The target is a tetratricopeptide repeat (TPR) protein from Simiduia, and the sequence used here may represent one domain of it.

Target sequence: MPCTKYLGIGLLLLLTACATPKPQPETVDTAAPTEAPDSATPDSATPAAPRPVTPNPYAAQPEPDDPAARALLLKANEAMAEQAWGKAEPLLLQAIAQAPEYSGIYYNLGRVYHQLNRPAEAMLRFQNAIAVNDKNIYAYNALAVLKREQGDFSGAETLYKQALNIWPDHADSHRNLGILYDLYMGRLHEALASYQAYQALQEQPDRLVTAWIVDLERRLPAPSSELETTPVEAP

The binding site runs across a series of helices and a few loops, mixing aromatic and aliphatic side chains with charged ones, many of them arginines. The binder is a 75-residue miniprotein.

Starting design: MTEREELLEDLAELAEEQKGRNPEVADQFREIADEFLEDAKEDPEAARAEARRKTKEVFYSSIDLSGESDEAANR

The two are predicted to dock like this:
């Protein structure tokens, strides 16, 4: 019965894939296992003393002074920490009524709707968070996740780049943009640059992302310039 | 440390970082590690590549892995 087993699995996967017209992530990122890893990863560069990460522009703004809204938000955060999404929703709606200019309330409500599998409502609330405070880079990132879920990869790219225009030192935005290029857009040079930007923001290179960079470098064609020399063997 | 050992350590650390805030995400990283161990018996290189791909998908599919959104909520 092996054909029936594989057909059943394949049909379920194909039906799921047919609901999304996005390109399938490539599983061939290790298709060339015959070469040693390229040692041009961050560990081959003598790291300078890390430069200070610039302050988050969103966090540098004054906190709104509304104790009643803060109390509601704290209760909603407790419910969210317990995965009680249905409990958090009415608290966040009440907090909006109290302080409608509070971007973080809309952002958290977007997270709640996303967890409740209500993506249209999540998208609206992340958009509201940005409309209230256009420096809320977390709302840009969250909206980019929703755009990718819809197969709108260019829209996701734009949102990550908007977040990075606001705060170029936001490491998670660089990593997420890199994954978008790597898995969904096939723009491997841009993926590499994004992962390298992420690593430059770490106190020491993230070992997981180092492995991603090595895999990308094995899949990329030689640089377009003959100025690059690729060693056959690294010590 | 071998690439196998590094991958397993990284997945365990990712799961540990998420277990309090995102227990479903922590379970996804643990599941990736379990699948890697089983698949690596037949083809270790392919199993590592698949584990890395799935790890990227978890990061990209998730909102608020870093916990920075708690600070975001105060503005």
């Amino acid at each position: 019965m092996p054909c029936t087993k594989y057909l059943g699995i394949g049909l379920l996967l194909l039906l799921t894939a047919c609901a999304t017209p996005k390109p399938q992530p490539e599983t061939v990122d290790t298709a060339a296992p015959t070469e040693a890893p390229d040692s041009a990863t961050p560990d081959s560069a003598t790291p300078a003393a890390p430069r200070p990460v610039t302050p988050n522009p969103y966090a540098a703004q004054p906190e709104p002074d509304d104790p009643a809204a803060r109390a509601l938000l704290l209760k909603a955060n407790e419910a969210m920490a317990e995965q009680a999404w249905g409990k958090a929703e009415p608290l966040l709606l009440q907090a909006i009524a109290q302080a409608p200019e509070y971007s973080g309330i809309y952002y958290n409500l977007g997270r709640v709707y996303h967890q409740l599998n209500r993506p249209a409502e999540a998208m609206l609330r992340f958009q509201n968070a940005i409309a209230v405070n256009d420096k809320n880079i977390y709302a840009y990132n969250a909206l980019a996740v929703l755009k990718r879920e819809q197969g709108d990869f260019s829209g996701a790219e734009t949102l990550y780049k908007q977040a990075l225009n606001i705060w170029p030192d936001h490491a998670d935005s660089h990593r997420n943009l890199g994954i978008l290029y790597d898995l969904y857009m096939g723009r491997l040079h841009e993926a590499l640059a994004s992962y390298q930007a992420y690593q430059a923001l770490q106190e020491q290179p993230d070992r997981l992302v180092t492995a991603w960079i090595v895999d990308l470098e094995r899949r990329l064609p030689a640089p377009s310039s003959e100025l690059e020399t690729t060693p056959v063997e690294a010590p | 440390m071998t690439e196998r050992e590094e991958l397993l350590e990284d997945l365990a650390e990712l799961a540990e970082e998420q277990k309090g805030r995102n227990p479903e995400v922590a379970d996804q990283f643990r599941e990736i590690a379990d699948e890697f161990l089983e698949d690596a018996k037949e083809d270790p290189e392919a199993a590592r590549a698949e584990a890395r791909r799935k790890t990227k998908e978890v990061f990209y599919s998730s909102i608020d892995l870093s916990g920075e959104s708690d600070e975001a909520a105060n503005r």

At the start, binder helix 1 presents acidic residues to target Arg207, and helix 3 lies against target Ile179, Leu183, Leu208 and Trp212. The binder's next loop, helix 4 and tail continue past target Arg111, Tyr107 and Tyr138 toward Tyr58. Each trial makes one edit to the reference, the best design so far, and is compared with it. All structures and binding effects described here are computed, so however reasonable they look, none is a measurement.

## Trial 1: S69E

S69E, in binder helix 4, leaves predicted binding about the same. Serine rests against target Tyr107, whereas glutamate gives up that contact and only grazes target Arg111. The opposite charges form no salt bridge, which may be why the added acid brings no benefit. The starting design remains the reference.

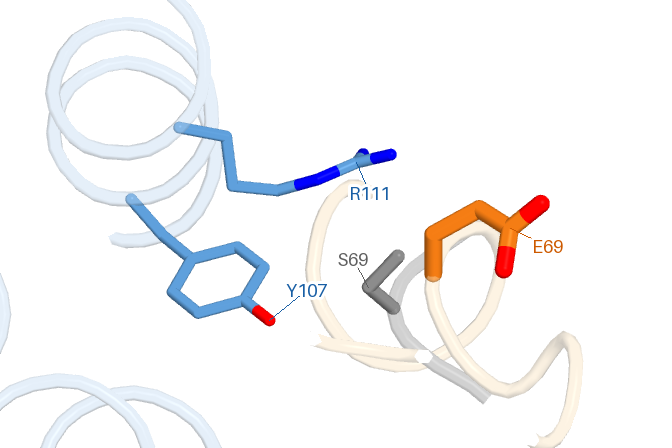
S69E, with the old side chain in gray, the new one in orange, and target Tyr107 and Arg111 in blue. Each close-up shows one of several predicted models, with close polar atoms joined by dashes; the discussion ignores those that don't recur across predictions.

## Trial 2: E68W

E68W, also in helix 4, ranks level with the reference. Glutamate lies against target Tyr138 and hydrogen bonds to His170, but sits near the like charge of Asp172. In a shifted pose, tryptophan spreads over target Tyr58, Gly104, Tyr107, Asn108, Arg111 and Tyr138 and hydrogen bonds to Asn108. The broader footprint appears to be an even trade for the old interactions, and the edit is not kept.

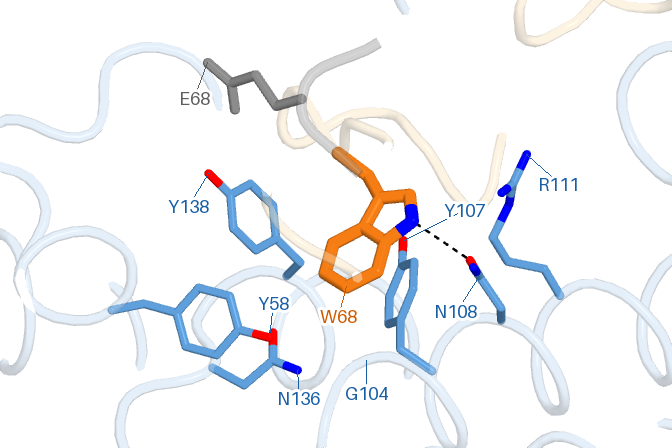
E68W among target Tyr58, Tyr107, Asn108, Arg111 and Tyr138.

## Trial 3: T55W

T55W, in helix 3, is predicted to weaken binding greatly. Threonine contacts target Leu208, and tryptophan reaches both Leu208 and Trp212. Elsewhere, binder Glu71 meets target Ala59, while binder Glu9 loses its salt bridge to target Arg207. These changes do not readily explain so large a penalty, though the indole may be too bulky to sit comfortably here. Binder Thr55 stays.

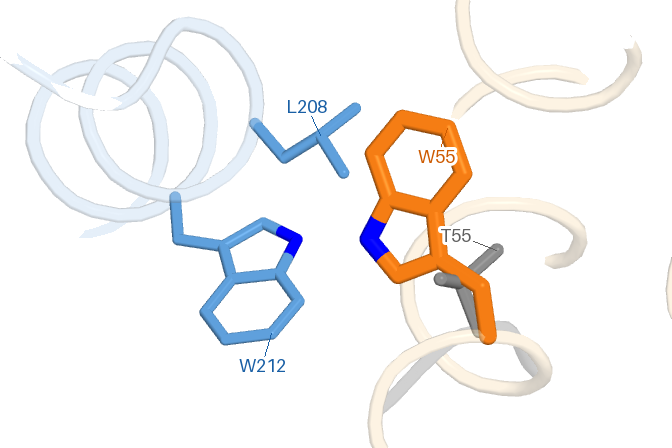
T55W beside target Leu208 and Trp212.

## Trial 4: K56F

With K56F, at the next position in helix 3, the design comes out far behind in the prediction. Lysine does two jobs: its hydrocarbon stem lies along target Ile179, Leu183 and Trp212, and its amine pairs with target Asp182, despite the nearby positive charge of Arg219. Phenylalanine retains only the Trp212 contact. The pose moves, and among other changes binder Asp64 loses its salt bridge to target Arg111. Losing both packing and charge pairing is the likely cost, and the edit is dropped.

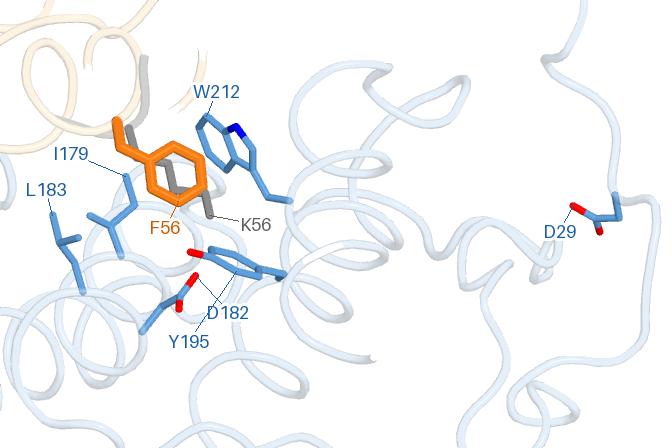
K56F with target Ile179, Asp182, Leu183 and Trp212.

## Trial 5: E50S

E50S, in helix 3, makes no appreciable difference to the ranking. Neither side chain has a consistent contact with the target, which fits the neutral result. Binder Phe59 loses touch with target Leu208 at no evident cost. The reference is unchanged.

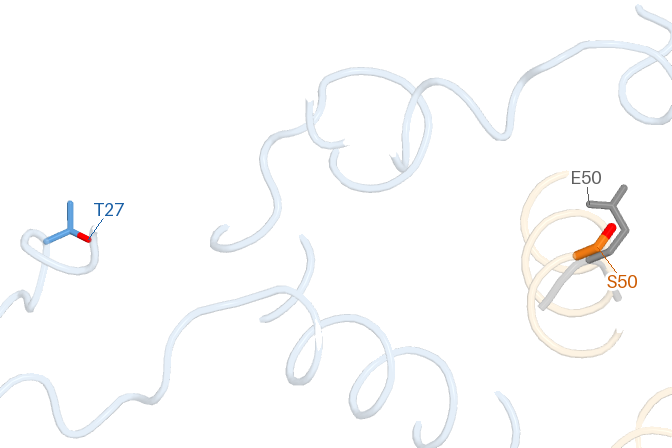
E50S, with target Thr27 also drawn.

## Trial 6: K56W

Predicted binding is much weaker with K56W. The binder shifts, and tryptophan keeps the lysine's contacts with target Leu183 and Trp212 but loses Ile179 and the salt bridge to Asp182. Removing the like charge near target Arg219 evidently does not compensate. As with phenylalanine, a rigid, neutral ring seems a poor substitute for a flexible chain with a charged tip, and lysine is retained.

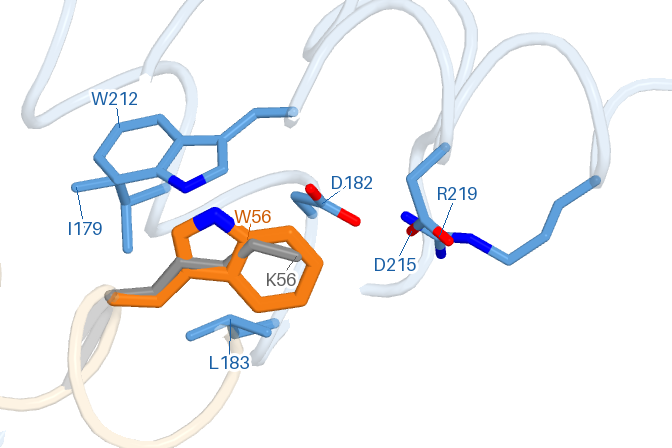
K56W, with the old binder laid onto the new pose, near target Ile179, Asp182, Leu183, Trp212 and Arg219.

## Trial 7: E6Q

E6Q, in helix 1, comes out roughly even in the prediction. Glutamine lies against target Arg207 just as glutamate does, and in the adjusted pose binder Glu13 forms a salt bridge with that arginine. The charge at binder position 6 appears dispensable, perhaps because neighboring acids can serve the same partner. The edit is not carried forward.

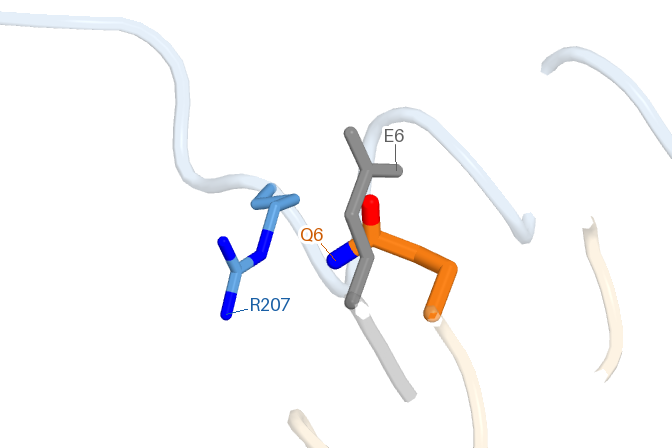
E6Q next to target Arg207.

## Trial 8: E68L

E68L, in helix 4, ranks worse than the reference. In an altered pose, leucine contacts target Tyr58 and Tyr107 as well as Tyr138, but cannot replace the glutamate's hydrogen bond to target His170. Glutamate and tryptophan rank alike here and each makes a hydrogen bond, which suggests that this partly polar surface needs more than hydrophobic contact. Binder Glu68 stays.

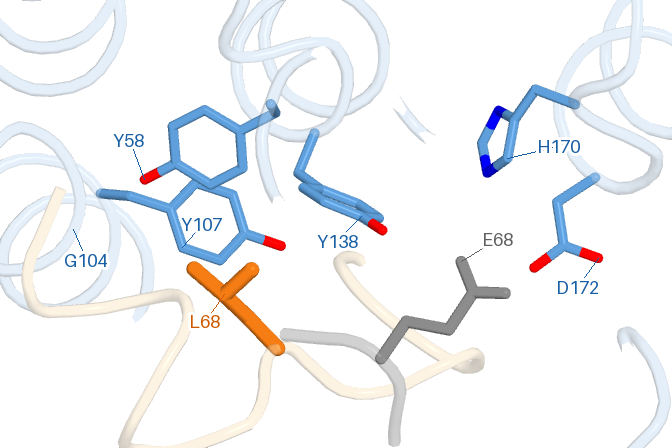
E68L with target Tyr58, Tyr107, Tyr138, His170 and Asp172.

## Trial 9: D10I

D10I, in helix 1, is predicted to strengthen binding. Aspartate forms a salt bridge with target Arg207, whereas isoleucine settles against both Arg207 and Leu208. As the pose shifts, binder Glu13 pairs with the arginine, and target Trp212 gains a hydrogen bond with binder Thr55 and a backbone hydrogen bond with binder Arg52. The edit plausibly adds nonpolar contact while other acids take care of the charge. The D10I design becomes the reference.

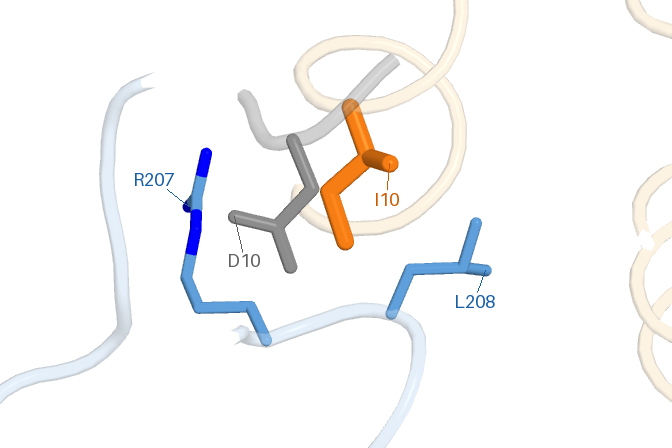
D10I beside target Arg207 and Leu208.

## Trial 10: E9D

E9D, one position earlier in helix 1, ranks about the same as the new reference. Aspartate is shorter by a methylene group, yet with a change in pose it preserves the salt bridge to target Arg207. The long, flexible arginine seems able to accommodate either acid. Binder Glu9 is retained.

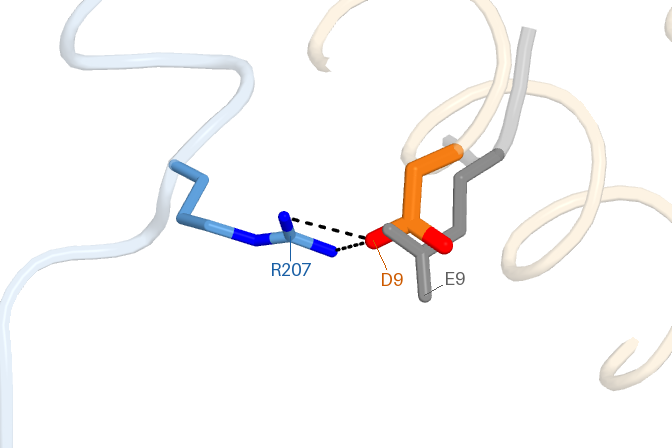
E9D next to target Arg207.

## Trial 11: Y60A

With Y60A, in helix 3, the design comes out ahead in the prediction. Tyrosine contacts target Arg148, Tyr160, Ile179, Leu180 and Tyr184. Alanine keeps only Arg148 and Tyr184, adding a backbone hydrogen bond with the arginine. The binder also repositions: its Phe59 reaches target Ile179, its Asn74 hydrogen bonds to target Glu63, and its Ala72 exchanges target Tyr138 for Ala59. One reading is that the ring, for all its contacts, keeps the helix from seating well. The reference now carries D10I+Y60A.

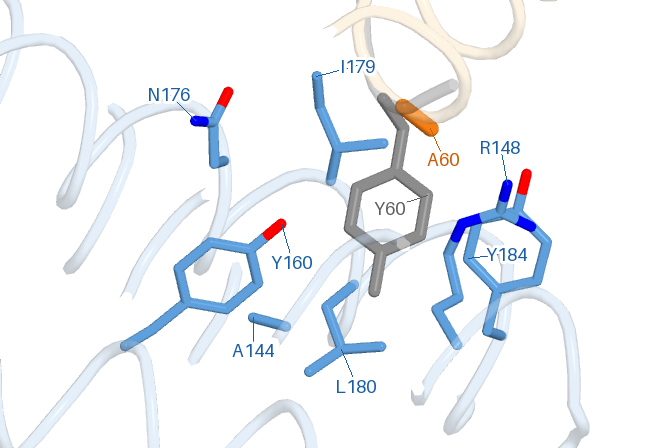
Y60A among target Arg148, Tyr160, Ile179, Leu180 and Tyr184.

## Trial 12: K56V

K56V gives weaker predicted binding. Valine still touches target Ile179, Leu183 and Trp212 in a shifted pose, but cannot pair with Asp182. The backbone hydrogen bond between binder Arg52 and target Trp212 also disappears, and new contacts, including one from binder Glu57 to target Leu183, do not make up the difference. With the hydrophobic partners preserved, the missing salt bridge is a likely cause. The edit is set aside.

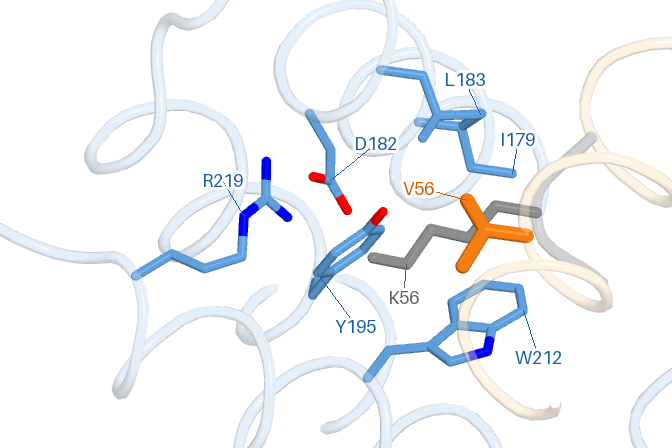
K56V with target Ile179, Asp182, Leu183, Trp212 and Arg219.

## Trial 13: S61M

The ranking is essentially unchanged by S61M, near the end of helix 3. Serine hydrogen bonds to target Arg148, while methionine only brushes target His114, Val145, Arg148 and Glu149. Either the hydrogen bond contributes little or these light contacts offset its loss. The reference keeps serine.

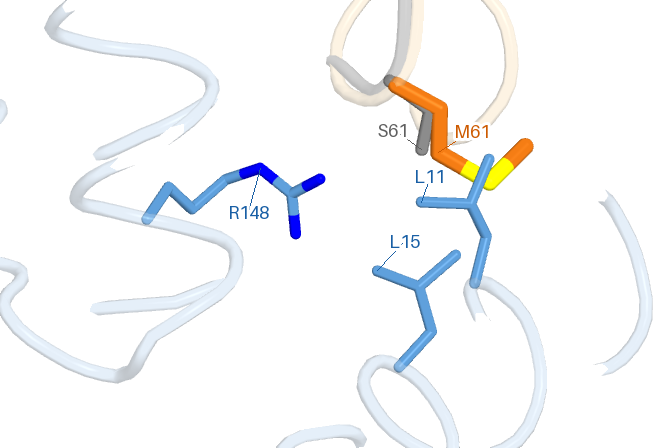
S61M, with the old binder laid onto the new pose, and target Leu11, Leu15 and Arg148.

## Trial 14: T55L

T55L, in helix 3, is predicted to bind about as well as the reference. The pose shifts, and leucine maintains the contact with target Leu208 while losing the hydrogen bond to Trp212, so that bond appears inessential. Taken with T55W, tested on an earlier reference, this suggests that size matters more than polarity here. Threonine is kept.

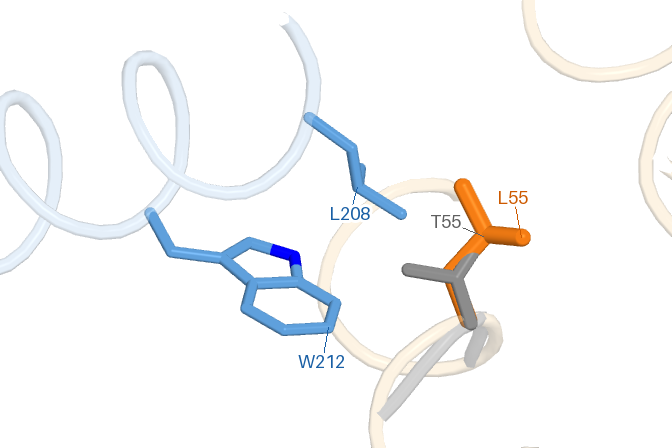
T55L, with the old binder laid onto the new pose, beside target Leu208 and Trp212.

## Trial 15: K56I

K56I comes out behind the reference in the prediction. Like valine, isoleucine contacts target Ile179, Leu183 and Trp212 but offers no charge to Asp182. Binder Arg52 and Thr55 also lose their hydrogen bonds with target Trp212, although binder Leu14 gains a contact with target Leu208. Every replacement tried for this lysine removes the salt bridge and ranks lower, supporting the inference that the charge pair matters. The edit is dropped.

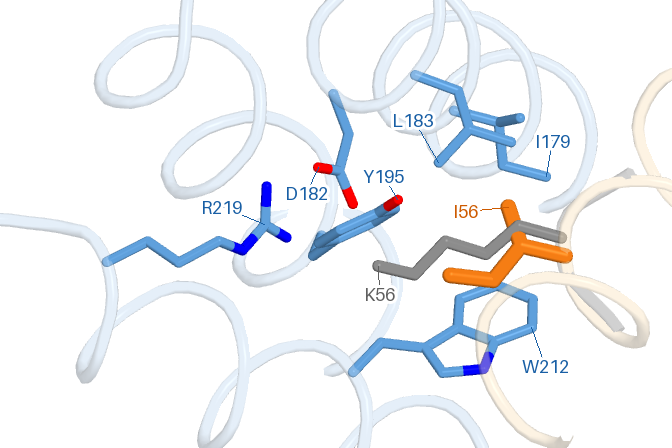
K56I with target Ile179, Asp182, Leu183, Trp212 and Arg219.

## Trial 16: R75V

R75V, at the binder's C-terminus, has little effect on predicted binding. Arginine lies along target Tyr58, Ala59, Gln61 and Glu63 and hydrogen bonds to the backbones of Ala59 and Gln61. Valine retains the packing with Tyr58 and Gln61, and both residues make a main-chain hydrogen bond with target Ser103. Those shared contacts may be enough to hold the tail. The reference stands.

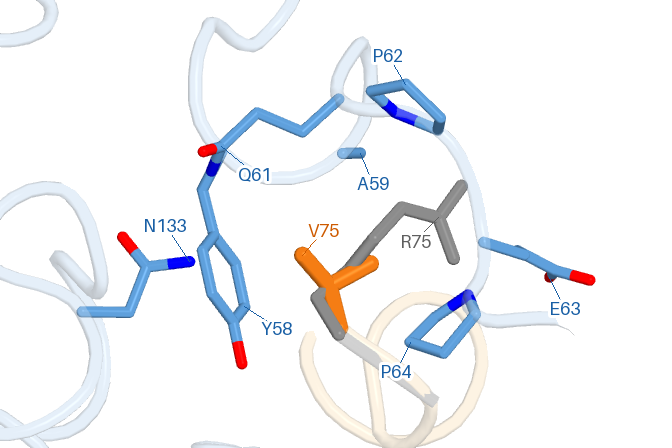
R75V near target Tyr58, Ala59, Gln61 and Glu63.

## The resulting design

The best design of the series is D10I+Y60A. It ranks far better than the start, and its interface is predicted with confidence.

Final sequence: MTEREELLEILAELAEEQKGRNPEVADQFREIADEFLEDAKEDPEAARAEARRKTKEVFASSIDLSGESDEAANR

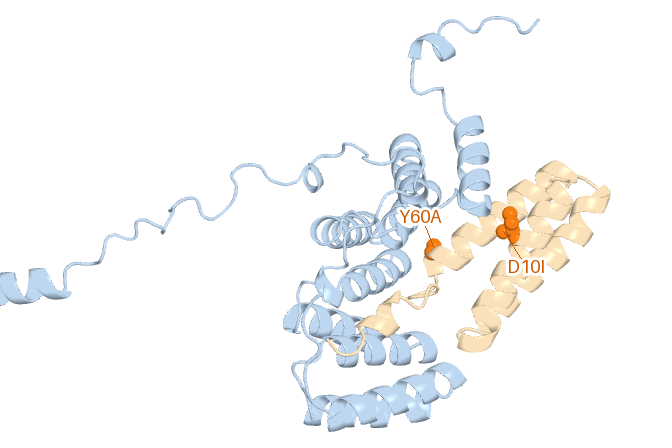
The whole final complex, with the target in pale blue, the binder in pale orange and the side chains changed by D10I+Y60A as orange spheres.

## What the predictions favor

The modelled interface centers on binder helix 3, where the clearest preference is for lysine at position 56, able both to cover the hydrophobic patch around target Trp212 and to pair with target Asp182. The predictions also favor a modest side chain at binder position 55, either threonine or leucine, and small alanine over tyrosine at 60. In helix 1, they favor hydrophobic isoleucine over aspartate at 10, with nearby acids to engage target Arg207.

Binder Phe59 and Ile63 supply further hydrophobic packing, and binder Arg52 and Asp64 pair with target Asp215 and Arg111 respectively, though no trial tests these positions. Binder position 68 appears to prefer a side chain that can hydrogen bond, while positions 6, 9, 50, 61, 69 and 75 tolerate the edits tried without gain. The changes to avoid in the binder, as the predictions have it, are leucine at 68, tryptophan at 55, and hydrophobic replacements for Lys56, especially aromatic ones.